# Fitting a small helical binder to a Pseudomonas lysozyme

How do you grip a surface where greasy and charged side chains sit shoulder to shoulder? That is the problem posed by our site on a Pseudomonas lysozyme. Its helices and a neighbouring loop mix leucine, isoleucine and valine with arginine, lysine and aspartate. Covering nonpolar groups generally pays, while taking water away from a charge has a cost. All the structures and binding effects we will discuss are computed, and none is measured.

Here is the target: MRLSPTGLDLIKRRNGLTLKARQDTAGTWFIGYAHYGDVSEGMEITQAEADAKLEHELGRFETQLAGMLQVPVSQGQWDALLMLMFDYGIARIRSSILIRHVNAGEFERAAAEFSKWVQVRGRPDIQMVKRRDVERHLFLQGSQVA

And here is our starting minibinder, 66 residues long: SEEEERTKAEFKEQITAYAAPKFAEFIAKNPGISAIDLMEQADKMEKEDLKTFTPQFAAQQAAKRQ

The predicted pose of the binder on its target:
């Protein structure tokens, strides 16, 4: 299952595009669409390279998410889970109560778990809160209803 | 400085506590909204909240929540 064009657009918009490496508030170098691997001061990439890095990262996340799921999910559920995984990484999602609820078919309980994934350095962050609210909205609506 | 970083973190928590319920209420009032439009609304509200939420305003909001 692939991230939808809508899910891709949401990830691109919320992360923004950086063609010259920059530091985040913690001093960590990033480039492209929030890409953090092997980035140093002075690194520059093209738009095409940023898109390729994102597509490669999403492909790995999609493979890992498919391996975690034990039940069918809607496209909206798939997109929301990938978007959450993009922010917090594979390991945290794999061990989550959220994924256990998904695999038990308890989708309302899984949706409620999104609101817990709001911390940056141990404190709630408004950007994370709003991202989780958008993802929960997408998860509950499902693309097949529209 | 470490004190400056602590103060910024506390301000960020206060603006989060102010802004999060407003966004949740917007979603509840607009259940059919697309995810794209909802994200655009989040960005709009963030800009407005940052203009409104000065340190003085934050202190007033905290007092009202008692």
């Amino acid at each position: 299952m692939r991230l939808s064009p809508t899910g891709l657009d949401l990830i691109k918009r919320r992360n923004g595009l950086t063609l010259k490496a920059r530091q985040d508030t913690a001093g960590t170098w990033f480039i492209g669409y929030a890409h953090y691997g092997d980035v140093s001061e002075g690194m520059e990439i093209t738009q095409a390279e940023a898109d390729a890095k994102l597509e490669h990262e999403l492909g790995r996340f999609e493979t890992q998410l498919a391996g975690m799921l034990q039940v069918p999910v809607s496209q909206g559920q798939w997109d929301a889970l990938l978007m959450l995984m993009f922010d917090y990484g594979i390991a945290r999602i794999r061990s989550s109560i959220l994924i256990r609820h998904v695999n038990a078919g308890e989708f309302e309980r899984a949706a409620a778990e999104f609101s817990k994934w709001v911390q940056v350095r141990g404190r709630p962050d408004i950007q994370m809160v709003k991202r989780r609210d958008v993802e929960r909205h997408l998860f509950l609506q499902g693309s097949q209803v529209a | 400085s470490e004190e400056e970083e602590r103060t910024k973190a506390e301000f960020k928590e206060q603006i989060t506590a102010y802004a999060a319920p407003k966004f949740a209420e917007f979603i509840a009032k607009n259940p059919g909204i697309s995810a794209i439009d909802l994200m655009e609304q989040a960005d709009k509200m963030e800009k407005e909240d940052l203009k409104t939420f000065t340190p003085q305003f934050a202190a007033q909001q905290a007092a009202k929540r008692q």

The binder meets the site with two helices and the loop between them. Each round alters the best design so far and is compared with it, and changes are carried forward only when the prediction improves.

## The two helices and their connecting loop

We begin with F23M+G32K, and as a result, predicted affinity decreases. In the binder's first helix, Phe23 rests against the target's Lys130, Asp133 and Val134, whereas methionine keeps only Asp133. Loop position 32 just grazes the target's Gln141 either way. Losing the ring may be the cost, despite new contacts elsewhere, but we cannot separate the two changes.

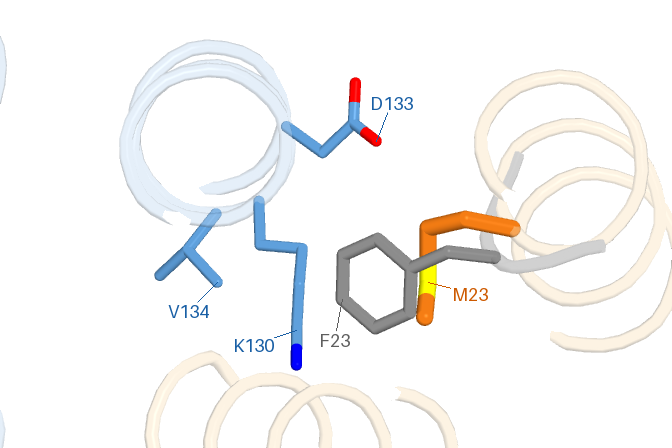
F23M beside the target's Lys130, Asp133 and Val134, with the old side chain gray, the new one orange and target residues blue. Dashes in these pictures mark polar contacts in a single prediction; the text follows the consensus of the predictions, so the two can differ.

Once F23Y+K47I is made, the modelled interaction is about as strong as before. Tyrosine keeps a ring at binder position 23, now lying against the target's Ile126, Val129 and Lys130. Position 47, in the second helix, makes no lasting contact with either side chain. Another aromatic seems tolerable at 23, but we keep the starting design.

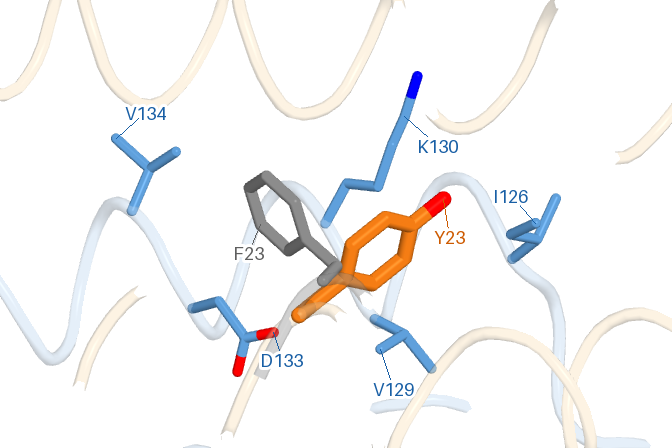
F23Y among the target's Ile126, Val129, Lys130, Asp133 and Val134.

If the binder is given I33H+A42W, it is expected to bind far worse. Originally, Ile33 in the loop lies against the target's His137, and Ala42 in the second helix against its Lys130, each adding a backbone hydrogen bond. The variant cannot be placed reliably on the target, so we have no new contacts to read. Tryptophan may be too bulky, though histidine could also be responsible.

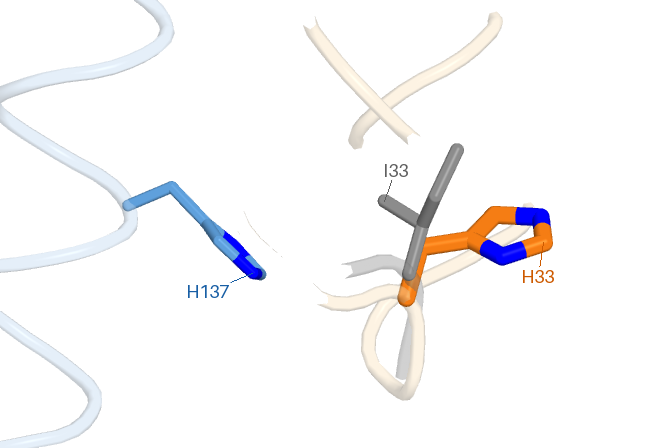
I33H next to the target's His137.

Here's what E13W+N30H does to this binder: it lowers predicted affinity. In the first helix, Glu13 only brushes the target's Arg123, while tryptophan covers both Arg123 and Pro124. Loop position 30 stays at the fringe of the target's His137, but the binder's Pro31 loses its backbone hydrogen bond to the target's Gln141. Added contact evidently guarantees nothing, and either change could be to blame.

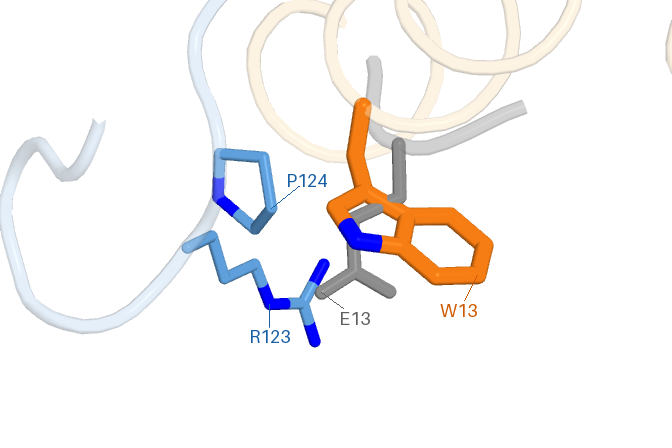
E13W alongside the target's Arg123 and Pro124.

As a result of L38I, computed affinity falls sharply. Both isomers, in the second helix, touch the target's Val134 and His137, but the binder's Ile33 stops packing against that histidine. Isoleucine branches closer to the backbone, which may disturb the local fit, though the contacts explain little of so large a drop.

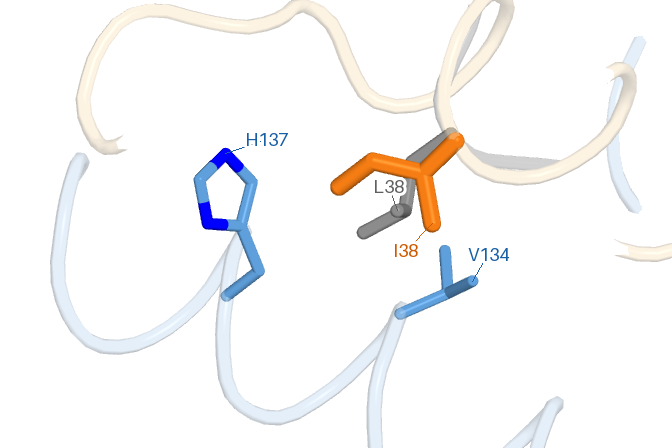
L38I facing the target's Val134 and His137.

Once T16F is made, the predicted interaction is weakened. Thr16, in the first helix, touches the target's Ile126 and hydrogen-bonds to its backbone. Phenylalanine gives up that bond and spreads across the target's Pro124, Asp125, Ile126 and Val129. Perhaps the ring is too large to sit comfortably against this loop.

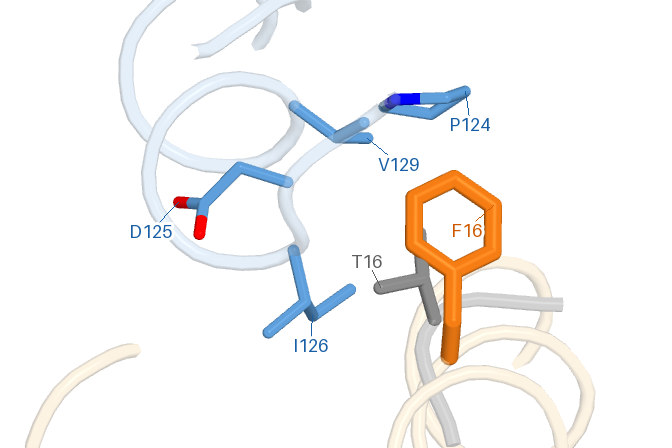
T16F with the target's Pro124, Asp125, Ile126 and Val129.

Give the binder A42L, and it is predicted to bind better. Leucine still lies against the target's Lys130, while the binder's Asp43 gains a salt bridge to that lysine. The binder's Phe23 shifts from the target's Asp133 and Val134 to Ile126 and Val129. Backbone hydrogen bonds from binder positions 31 and 42 disappear, but covering lysine's hydrocarbon stem while pairing its charged tip plausibly outweighs them. We carry A42L forward.

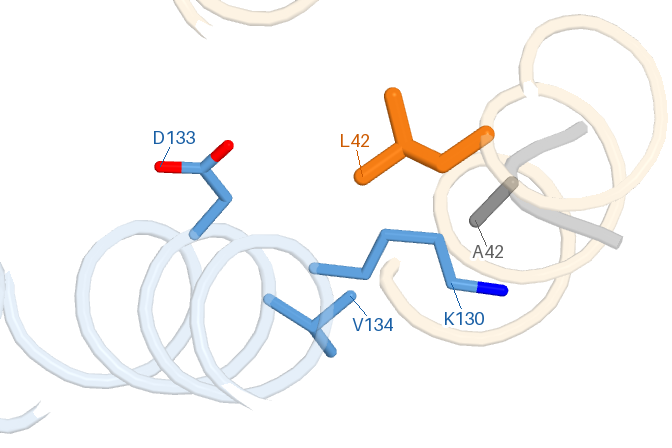
A42L near the target's Lys130, Asp133 and Val134.

Here's what G32T does: it raises computed affinity. Like glycine, threonine in this loop hardly reaches the target's Gln141, so the contacts offer no explanation. It may restrict a flexible backbone in a useful way. The best design so far now carries G32T+A42L.

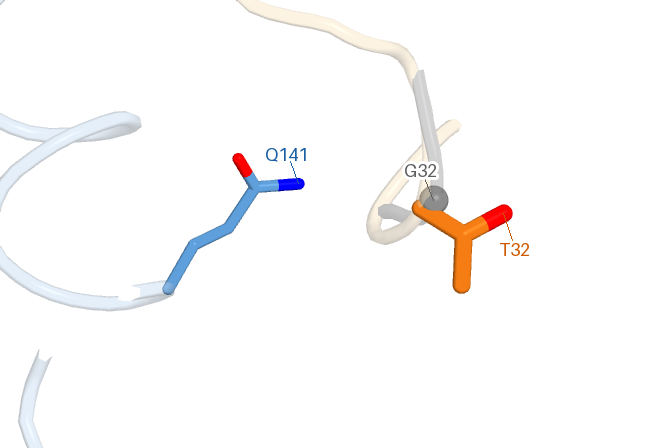
G32T beside the target's Gln141.

## Along the second helix and back around the turn

As a result of A35F, predicted affinity drops a long way. Ala35, early in the second helix, sits against the target's Leu138. Phenylalanine also reaches the target's Thr6, Leu10 and Val134, but the binder's Ile36 loses touch with the target's Asp9. The ring probably acts as a wedge where a methyl group allows a close approach.

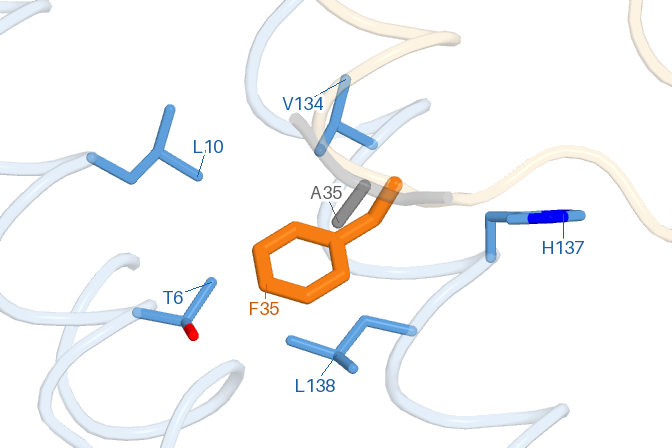
A35F among the target's Thr6, Leu10, Val134, His137 and Leu138.

With M39F in place, the modelled interaction is undermined. One helical turn along, the binder's Met39 lies against the target's Leu10 and Arg13. Phenylalanine keeps both and adds Arg14, so lost contact is not the explanation. A flexible methionine may simply follow this surface better than a rigid ring.

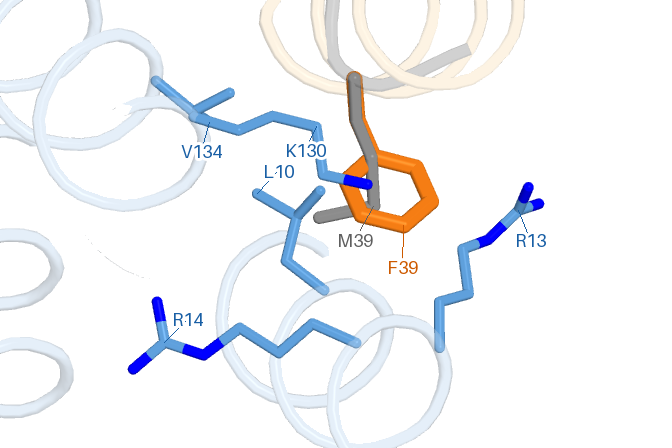
M39F with the target's Leu10, Arg13, Arg14, Lys130 and Val134.

If the binder is given D43A, we expect it to bind worse. Its Asp43, in the second helix, forms a salt bridge with the target's Lys130, which alanine scarcely reaches. Since this round alters nothing else, it supports the idea that the charge pair contributes.

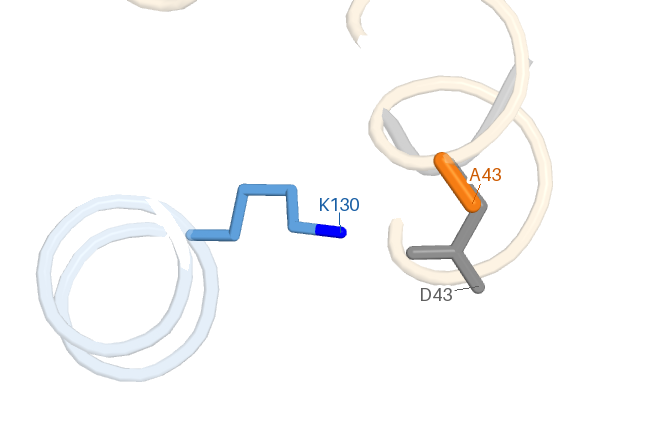
D43A opposite the target's Lys130.

Here's what P31S does: it leaves predicted affinity about the same. At this stage, both proline and serine in the binder's loop only skim the target's His137 and Gln141. Proline's ring appears dispensable, but with nothing gained we leave it in place.

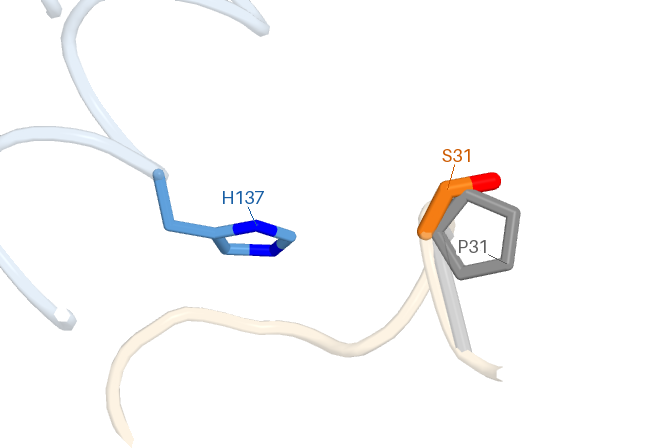
P31S near the target's His137.

As a result of I27L+L42D, computed affinity decreases steeply. Beforehand, Ile27 in the first helix touches the target's Asp133, and the binder's Leu42 covers the target's Lys130. Afterwards, no dependable arrangement of the complex emerges. Aspartate might look like a natural partner for lysine, but it would cover the hydrocarbon stem poorly. That remains an inference, because position 27 changes too.

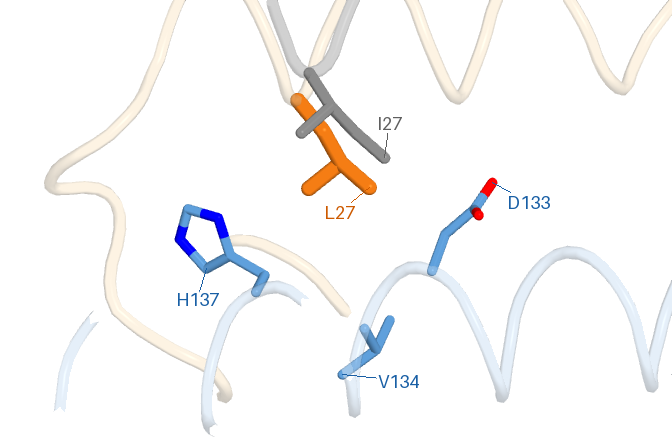
I27L beside the target's Asp133, Val134 and His137.

## Around the target's Ile126 and Gln127

Once I15F+T16V is made, the predicted interaction is strengthened. In the first helix, Phe15 settles against the target's Ile126, which Ile15 only grazed. Val16 loses threonine's hydrogen bond but keeps the target's Pro124 and Ile126 and adds Asp125. Meanwhile, the binder's Glu13 trades a salt bridge with the target's Arg123 for contact with Pro124. Better nonpolar cover of the target's Ile126 is a reasonable reading, though neither change earns the credit alone. We keep both.

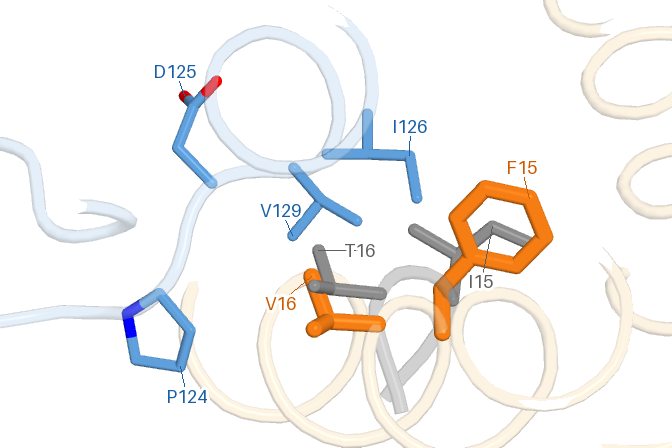
I15F+T16V with the target's Pro124, Asp125, Ile126 and Val129.

Given E46Q, the binder is expected to bind much as before. Glu46, in the second helix, touches the target's Ile126 and Lys130, hydrogen-bonds to Gln127 and forms a salt bridge with the lysine. Glutamine replaces that bridge with a hydrogen bond and preserves the rest. A neutral polar group seems sufficient, perhaps because the binder's Asp43 already supplies a charge. Glutamate stays.

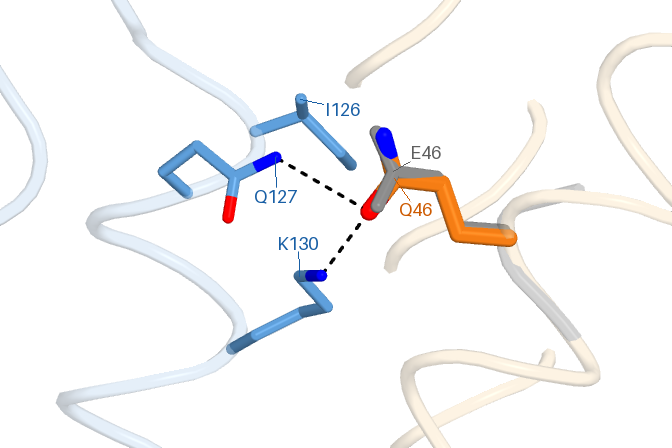
E46Q facing the target's Ile126, Gln127 and Lys130.

## The second helix and the loop beside it

Here's what Q41E does to the binder: it lowers modelled affinity. Neither side chain at this second-helix position holds a steady contact with the target, and the binder's Glu13 even regains its bridge to the target's Arg123. The contacts don't explain the loss, although repulsion within an already acidic helix is possible.

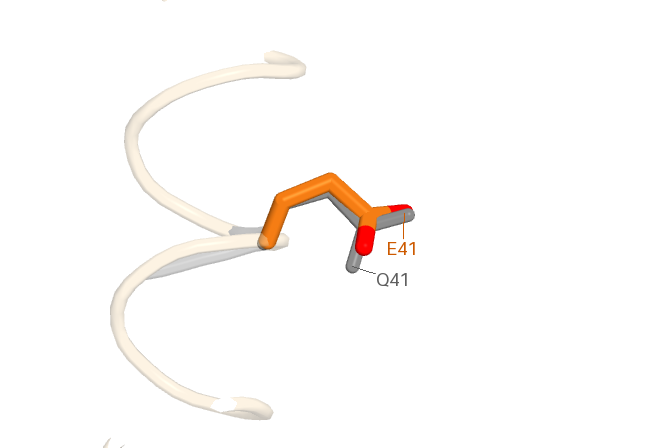
Q41E on the binder, with no target residue close enough to be drawn.

As a result of P31S+T32G, predicted affinity decreases. Before and after, binder position 31 makes a backbone hydrogen bond to the target's Gln141, while position 32 hardly meets it. Earlier rounds found P31S neutral and G32T favorable, so the return to glycine is the likelier cause, possibly through a looser loop.

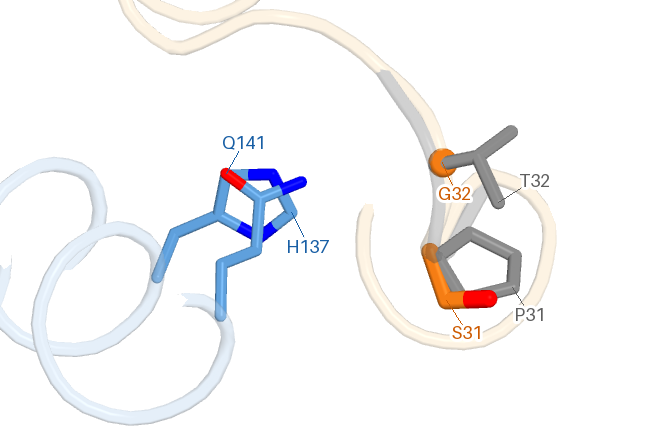
P31S+T32G alongside the target's His137 and Gln141.

Once L38S is made, the computed interaction is roughly preserved. Serine largely gives up leucine's contact with the target's Val134 and His137, while the binder's Ile27 moves from the target's Asp133 to His137. The binder's Phe23 and Ala35 also lose the target's Val129 and Leu138, respectively. That so much can go at no clear cost suggests that isoleucine's problem at 38 is its shape. We retain leucine.

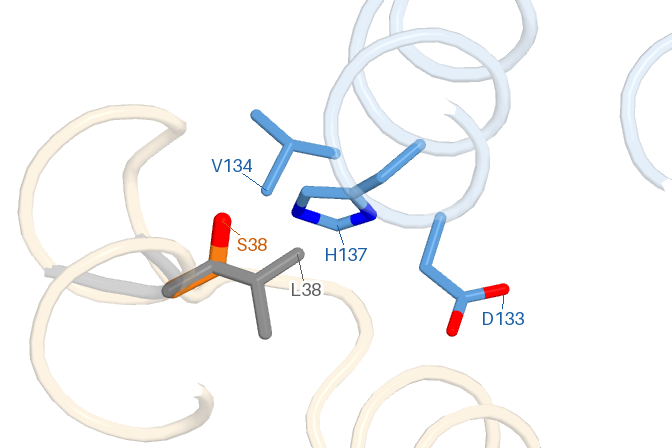
L38S near the target's Asp133, Val134 and His137.

## The interface as a whole

The best design overall carries I15F+T16V+G32T+A42L. It is predicted to bind far better than the start, and its interface is modelled with confidence.

Its sequence is: SEEEERTKAEFKEQFVAYAAPKFAEFIAKNPTISAIDLMEQLDKMEKEDLKTFTPQFAAQQAAKRQ

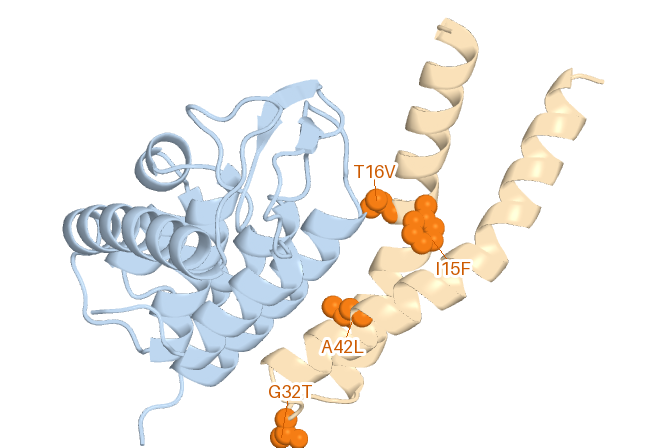
The whole final complex, with the target pale blue, the binder pale orange and side chains that differ from the start as orange spheres.

So what does this target want? Around its Ile126, the predictions favor nonpolar cover from the binder's Phe15 and Val16, tested together, and an aromatic ring at 23. Around its Lys130, they favor serving both parts of the side chain: the binder's Leu42 against the stem, Asp43 at the charge, and glutamate or glutamine at 46.

Along the rest of the binder, they favor a small alanine at 35 against the target's Leu138, a flexible methionine at 39 against its Leu10 and Arg13, and threonine over glycine at 32. The binder's Ile33, Ile36 and Glu40 also make contacts, but none is tested alone.

The predictions argue against phenylalanine at binder positions 16, 35 and 39, glutamate at 41, and isoleucine at 38, where leucine or serine will do. Tryptophan and aspartate at 42 are suspect, though each comes paired with another change. Above all, they favor side chains that suit the local shape and charge over those that merely touch more of the target.